Client: What is the target, and where does the binder sit?

Consultant: It is a cysteine methyltransferase from an Actinomycetes bacterium, possibly just one domain. The binder, a nanobody, is modelled against a patch of helices and an adjoining loop. All structures and outcomes here are model predictions, untested by experiment.

Client: These are the sequences, each numbered sequentially, without antibody numbering.

Target: MLDIIRSLREGEVVTYGDIAHDAGYPGLARHVGHLLASTNEALAWWRVVNSMGRLVPGSEAEQRALLAAEGVLCAGDRVRSANYGRFSSRS

Starting nanobody: QVQLVESGGALVQPGGSLRLSCAASGFISNINRMRWYRQAPGKEREWVAGMTVAENPTSYEDSVKGRFTISRDDARNTVYLQMNSLKPEDTAVYYCNVKMSQQYWGQGTQVTVSS

The two are predicted to dock like this:
């Protein structure tokens, strides 16, 4: 799971479920959320949202600002579109 | 086990500048996110600025962008908020926040912008 999160790039948004699936543990999306919340490792936490595109509770304003700097569009507390990943509208 | 002490809050005239400091004791080397919040009387506490260790991005609330700058000095375990072109609406108690496995808050420092 950590290697997948480390590989996320500017303008890429994925879900907790996407990370769990790519790590070979489909259905463990909550475990990814706990890992991000509890790790001491400096990870690009702002690039991970839930399956509905909802931003991290309690960090919405900060996450939105970080995502906006990467060209990711949000509507309220949800990701609307990104350049790469789950919410990409490109091509 | 992390303790945060803010300082530098003062009364300042509109257009003035102020630099807030947040000194951390304890395990500052494990901090992933450093933030400043503010709370004006009768309002909810709001996020103002943030710095994330991963890739070192800084971010700002729209109303302070271009006027406020967050920075840090790792050797001194200190986070700063440089505030320029201050406005009366910037009047608030400013709080330092750091996140590791859990969040830690300082007690706040009062900033008052008034003529």
């Amino acid at each position: 799971m950590l290697d997948i999160i480390r590989s996320l790039r500017e303008g890429e948004v994925v879900t907790y479920g996407d990370i769990a699936h790519d790590a070979g543990y489909p259905g463990l999306a909550r475990h990814v959320g706990h890992l991000l919340a509890s790790t001491n490792e400096a990870l690009a936490w702002w690039r991970v949202v839930n399956s509905m595109g909802r931003l991290v509770p309690g960090s919405e304003a900060e996450q939105r600002a970080l995502l906006a700097a990467e060209g990711v569009l949000c509507a309220g507390d949800r990701v609307r579109s990104a350049n790469y990943g789950r919410f990409s509208s490109r091509s | 086990q992390v303790q945060l002490v803010e300082s530098g809050g003062a009364l300042v005239q509109p257009g003035g500048s102020l630099r807030l400091s947040c000194a951390a004791s304890g395990f500052i080397s494990n901090i992933n996110r450093m933030r400043w919040y503010r709370q004006a009387p009768g309002k909810e506490r709001e996020w103002v600025a943030g710095m994330t260790v991963a890739e070192n991005p800084t971010s700002y609330e729209d109303s302070v962008k271009g006027r406020f700058t967050i920075s840090r000095d790792d050797a001194r375990n200190t986070v700063y908020l440089q505030m320029n072109s201050l406005k009366p609406e910037d009047t608030a108690v400013y709080y330092c926040n750091v996140k590791m496995s859990q969040q830690y808050w300082g007690q706040g420092t009062q900033v008052t912008v008034s003529s």

What holds them together?

Consultant: In CDR1, N32 hydrogen-bonds to the target's loop backbone, while R33 and R35 form salt bridges with target E62. CDR2 lies over target A42, L43, W46 and L66, with its E55 pairing with target R47. Framework W47 rests on the helix carrying target E62, and K99 in CDR3 bonds to the backbone of target A37.

Client: Each round mutates the running best nanobody so far. Does A54L make a stronger binder or a weaker one?

Consultant: Neither; predicted binding is equivalent, so the start stays. Both side chains touch target A42 and L43, but leucine exchanges W46 for A44, apparently an even trade.

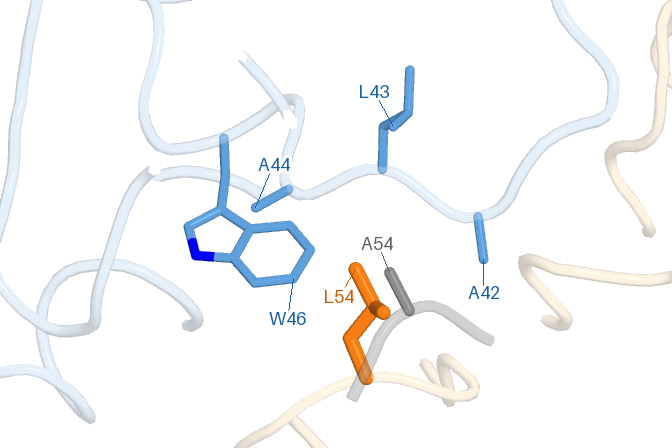
A54L beside target A42, L43, A44 and W46, with the old side chain gray, the new one orange and target residues blue. These views use one predicted model apiece and draw its polar contacts as dashes; only those that persist from model to model count as bonds in the text.

Client: Do K99L and S101E together weaken binding?

Consultant: Yes, predicted binding is weaker, and both are dropped. Leucine cannot make K99's hydrogen bond to target A37, and glutamate adds charge where S101 only grazed the target loop. The variant's placement is uncertain, so neither can be singled out.

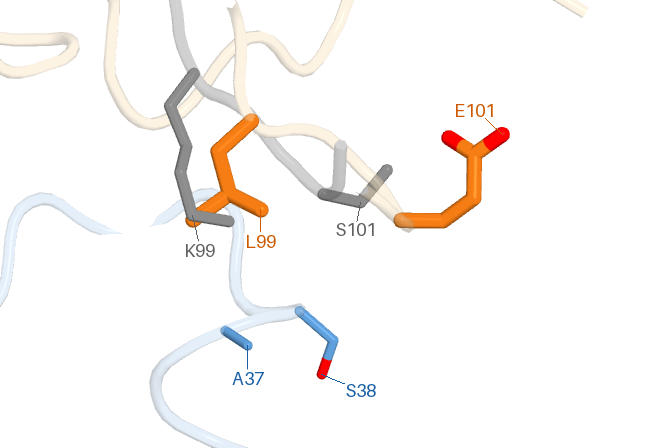
K99L and S101E near target A37 and S38.

Client: How do R35G and S59N alter recognition?

Consultant: Predicted recognition worsens, with no reliable docking. Glycine removes R35's salt bridge to target E62, a plausible cost, though asparagine may also crowd target A65 and L66, where the binder's S59 sat.

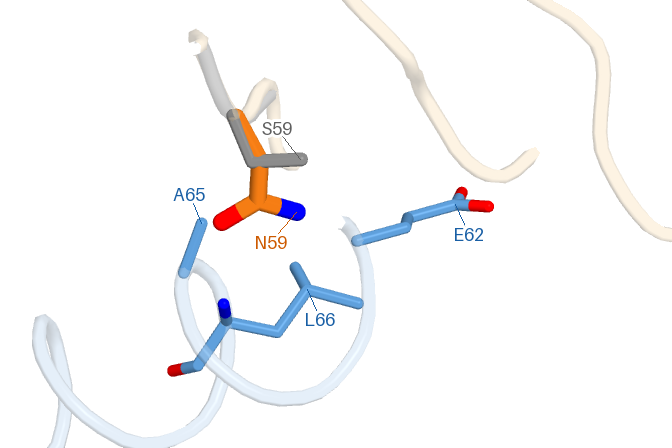
S59N, overlaid on the earlier pose, near target E62, A65 and L66.

Client: Should R33T, K99W and M100V go into affinity maturation?

Consultant: No; they are predicted to undermine binding. R33 touched target W45, bonded to target S59 and paired with E62; threonine is short and uncharged. Tryptophan replaces the lysine bonding to target A37, while M100 hardly reached the target. Without a trustworthy pose, the blame cannot be divided.

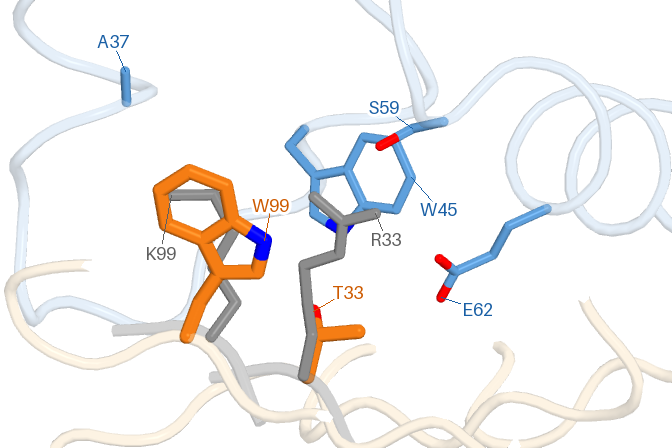
R33T and K99W, overlaid on the earlier pose, near target A37, W45, S59 and E62.

Client: Is N32F with R33V favourable or unfavourable?

Consultant: Unfavourable in the prediction, which settles on no clear pose. N32 bonded to the backbone of target T39 and A42, and R33 to target S59 and E62. Neither hydrophobic side chain can supply such bonds.

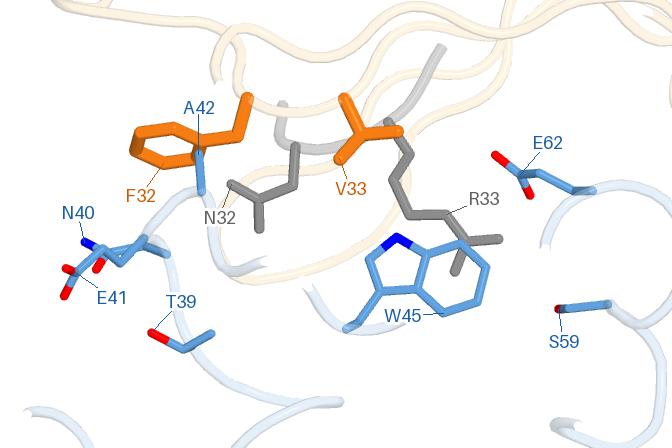
N32F and R33V near target T39, A42, W45 and E62.

Client: Which describes P57K better, a stronger binder or a weaker one?

Consultant: Stronger, as predicted, and it becomes the running best. Lysine keeps proline's packing on target W46 and L66 and adds salt bridges to E10 and E70. These seem to outweigh the nearby positive charge of target R47 and the loss of the binder's N32 bonds to target T39 and A42.

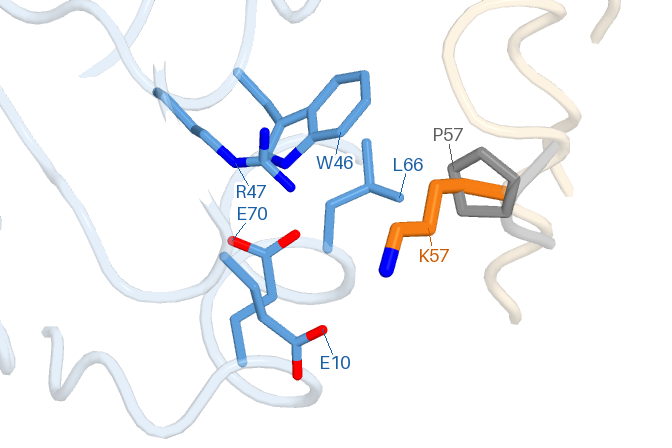
P57K among target E10, W46, R47, L66 and E70.

Client: Does E55V with S59N make a weaker binder?

Consultant: Yes, far weaker in the model, with no dependable pose. E55 lay near the like-charged target E70, but also packed on W46 and paired with R47, a bridge valine cannot form. S59N, beside target L66, features in another setback, though never alone.

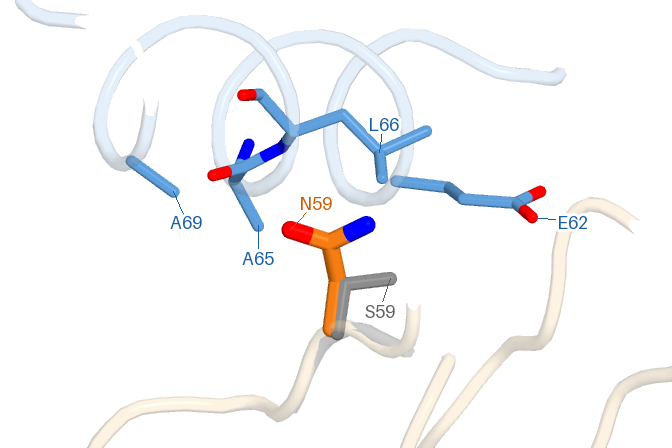
S59N, overlaid on the earlier pose, near target A65, L66 and A69.

Client: What does A54R do to recognition?

Consultant: Predicted recognition is about unchanged, so it is not adopted. Arginine keeps alanine's contacts, adds target A44 and bonds to the backbone of target R6. However, it approaches the positive target R47, and the binder's K99 loses its bond to target A37, perhaps cancelling the gain.

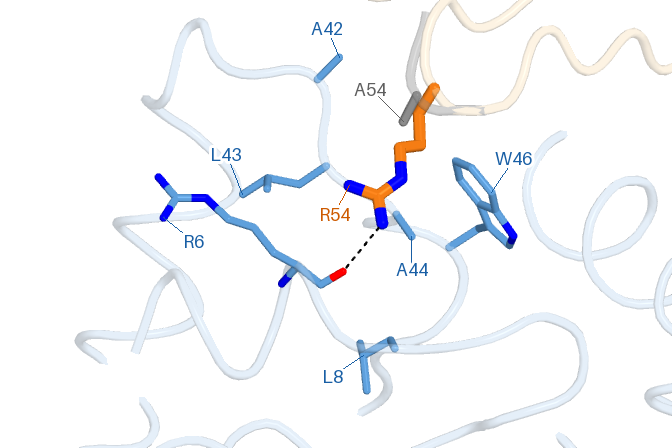
A54R beside target R6, A42, L43, A44 and W46.

Client: Is N30V worth including?

Consultant: It is optional; predicted binding seems unaffected, and N30 stays. Either residue rests against target N40, suggesting the amide contributes little.

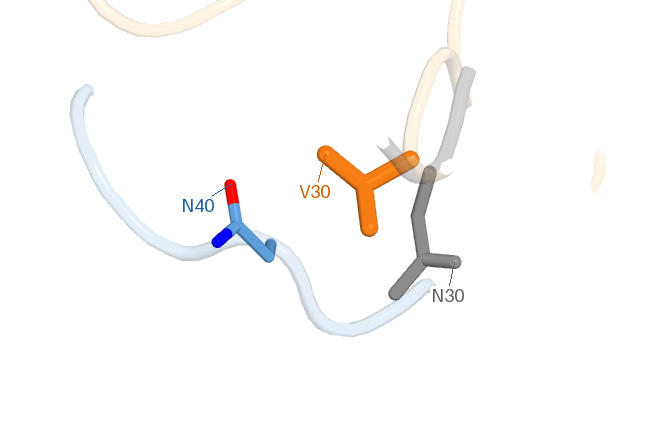
N30V beside target N40.

Client: State whether K99R is favourable or unfavourable.

Consultant: Neither; it looks neutral in the model, and lysine stays. Arginine keeps the backbone bond to target A37 and adds L36 and T39. Those contacts do not explain the lack of gain.

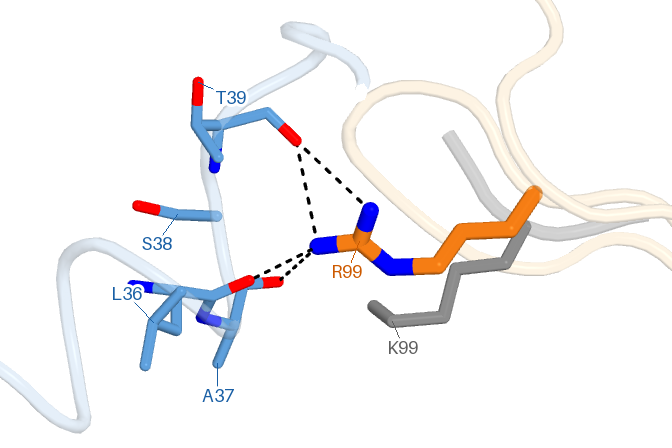
K99R beside target L36, A37, S38 and T39.

Client: Stronger or weaker with T52G and T58S?

Consultant: Much weaker, the model predicts. T52 lay against target W46 and T58 brushed L66; neither replacement keeps a lasting contact, and the binder's R33 loses its bond to target S59. Uncovering W46 is a likely cost, though the mutations are not separated.

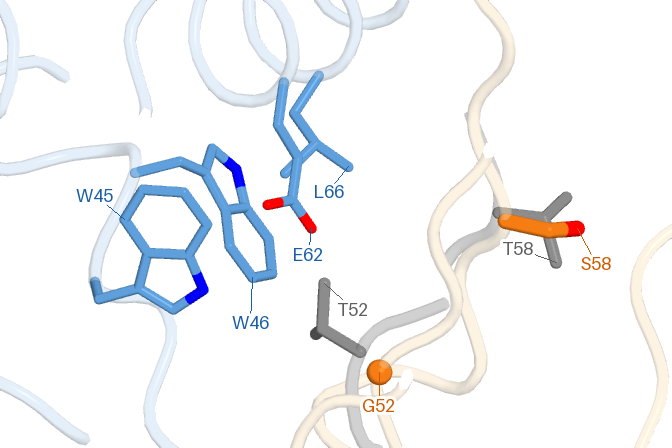
T52G and T58S near target W45, W46, E62 and L66.

Client: Do N32L, R33L and K99V weaken the binder?

Consultant: Yes, predicted binding is far weaker, and no convincing pose emerges. N32, by now bonded to the backbone of target N40, R33 at target S59 and E62, and K99 at target A37 all give way to hydrocarbon side chains. Losing these polar anchors together probably explains it.

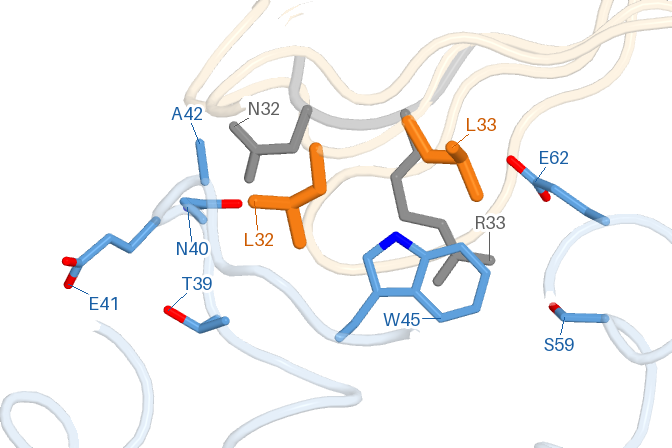
N32L and R33L, overlaid on the earlier pose, near target N40, W45, S59 and E62.

Client: How is recognition affected by G50S and A54P?

Consultant: It worsens sharply in the prediction, leaving the docking unresolved. G50 just skimmed target E62, and A54 sat on target A42, L43 and W46. Since leucine and arginine both fit at 54, size seems an unlikely cause there. Proline's rigid backbone, or the loss of glycine's flexibility, may distort CDR2.

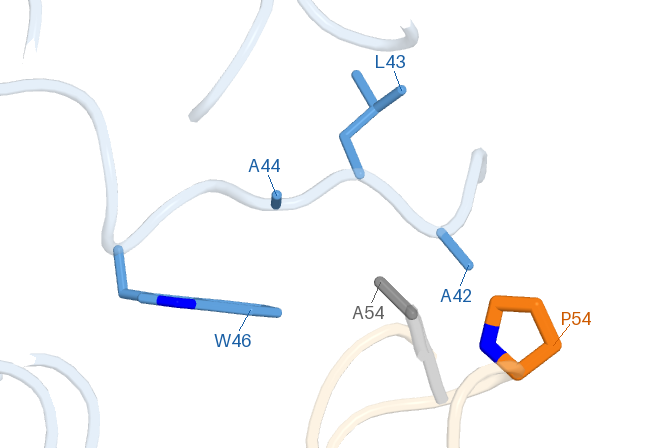
A54P, overlaid on the earlier pose, near target A42, L43, A44 and W46.

Client: Should V53S and A54R go forward together?

Consultant: Yes; they are predicted to boost binding, and form the new running best. R54 again reaches the backbone of target R6 and covers A42, L43, A44 and W46, now without the close approach to R47. S53 has less contact with target A42 than valine did. As A54R alone was neutral, V53S makes the difference in this pairing, perhaps by letting the arginine settle better.

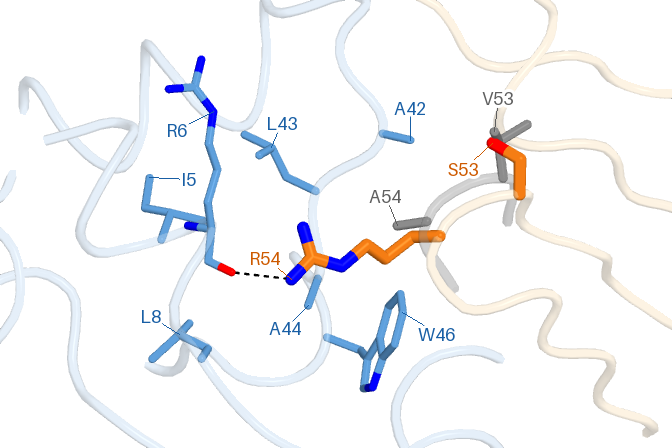
V53S and A54R near target R6, A42, L43, A44 and W46.

Client: Are R33S, T52E and S101R favourable or unfavourable?

Consultant: Favourable, by prediction, and all three join the running best. E52 keeps threonine's contact with target W46, adds packing on W45 and L66, and hydrogen-bonds to W45, despite lying near the negative E62. R33 by this stage only leaned on target W45, so serine may give up little. R101 bonds to the backbone of target S38, where S101 bonded to N40. The binder's N32 loses its bond to target N40, and its K57 leaves target L66. No single mutation can take the credit.

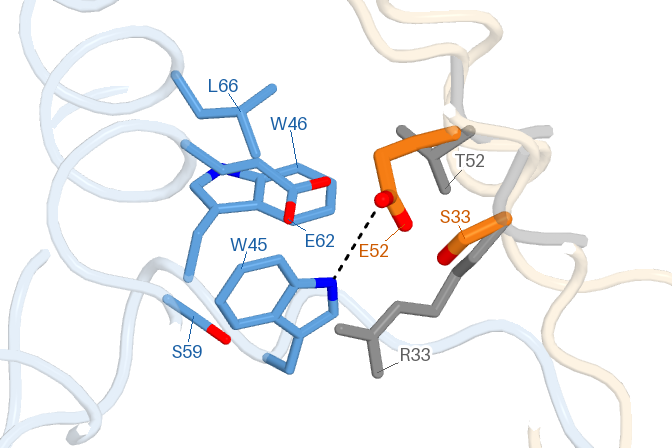
R33S and T52E near target W45, W46, E62 and L66.

Client: Is the R54S variant stronger or weaker than the running best?

Consultant: Weaker in the prediction, so arginine stays. Serine still touches target A42, L43 and W46 but loses A44 and the bond to R6. Arginine's reach appears to matter in this setting, although it earlier offered no advantage over alanine.

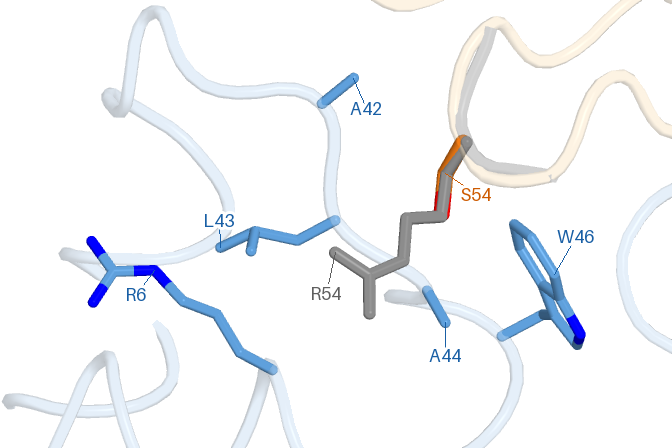
R54S beside target R6, A42, L43, A44 and W46.

Client: Do N32Y, S33V and R101H make it a weaker binder?

Consultant: Yes, far weaker as modelled. Tyrosine packs along target N40 to A42, but trades N32's backbone bonds to target E41 and A42 for a bond to N40. Histidine rests on target N40 and gives up R101's bond to target S38, while V33, like serine, makes only glancing contact. Added packing apparently cannot replace the original hydrogen bonds.

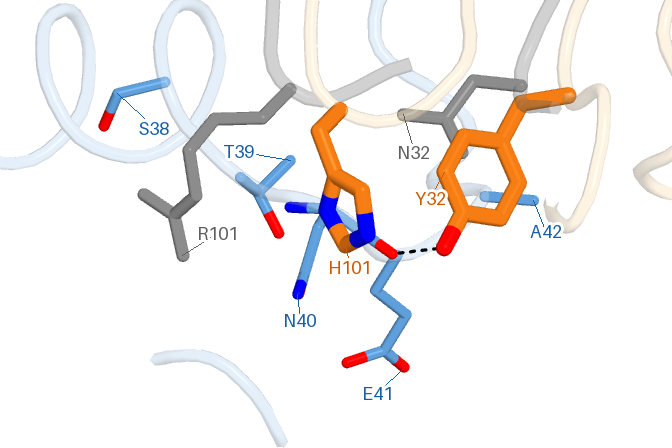
N32Y and R101H along target S38 to A42.

Client: How do N32F, K57L and R101L change recognition?

Consultant: Predicted recognition worsens greatly, with no credible pose. These hydrophobic side chains cannot reproduce N32's and R101's bonds to the target backbone, or K57's salt bridges to target E10 and E70. Any of those losses could contribute.

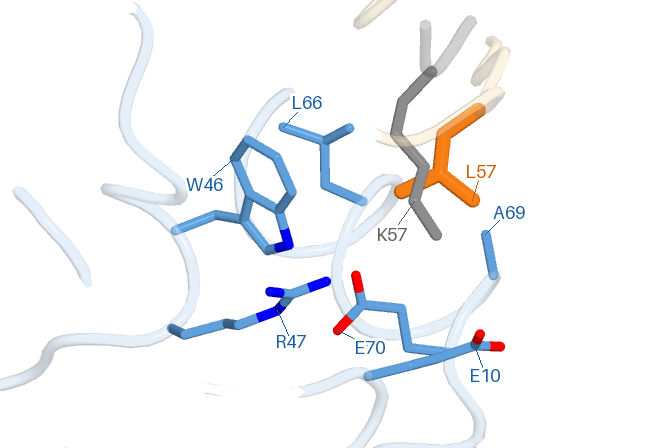
K57L near target E10, W46, R47, L66 and E70.

Client: Should S33N and E52D be carried forward?

Consultant: No; they are predicted to undermine binding severely, and the placement becomes uncertain. Aspartate keeps the charge but is shorter, so it may miss E52's bond to target W45 and its packing on W46 and L66. Asparagine could also crowd the spot where S33 brushed target W45.

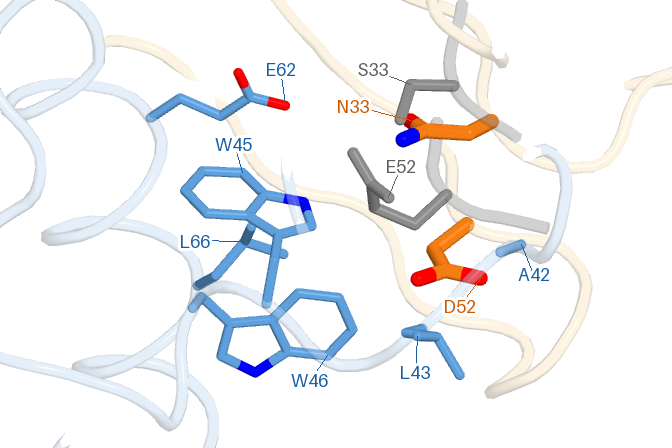
S33N and E52D, overlaid on the earlier pose, near target W45, W46, E62 and L66.

Client: Which design is best overall?

Consultant: The one carrying R33S, T52E, V53S, A54R, P57K and S101R. Its predicted binding is far better than the start's, and its interface is confidently modelled.

Final nanobody: QVQLVESGGALVQPGGSLRLSCAASGFISNINSMRWYRQAPGKEREWVAGMESRENKTSYEDSVKGRFTISRDDARNTVYLQMNSLKPEDTAVYYCNVKMRQQYWGQGTQVTVSS

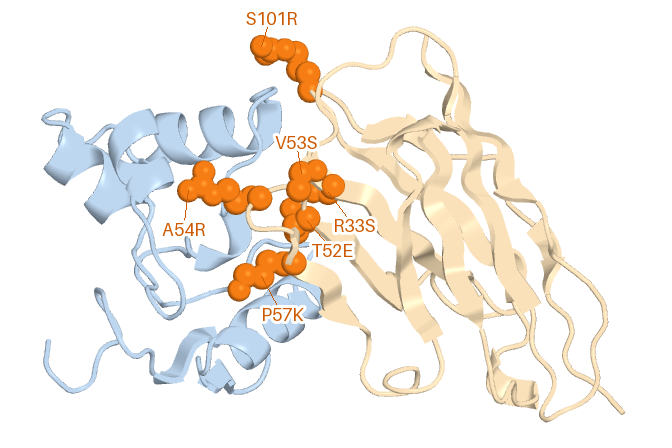
The final complex, with the target pale blue, the binder pale orange and side chains that differ from the start as orange spheres.

Client: What does this target want from a binder?

Consultant: The predictions favour long side chains in CDR2 that pack around target W46 and end in a polar group: glutamate at 52 reaching target W45, arginine at 54 reaching the backbone of target R6, and lysine at 57 pairing with target E10 and E70. Serine at 53 suits that arginine. The binder's E55 and R35 complement target R47 and E62, while its W47 and S59 rest on the helix around target E62 and L66.

Along the target's exposed backbone from S38 to A42, they favour hydrogen-bond donors: asparagine at 32, lysine or arginine at 99, and arginine at 101. Position 30 tolerates valine, and 33 need not stay arginine.

They disfavour hydrophobic replacements for the polar anchors, shortening 52 or 54, and proline at 54. Most of these warnings come from combined mutations, so they are less certain for any single position.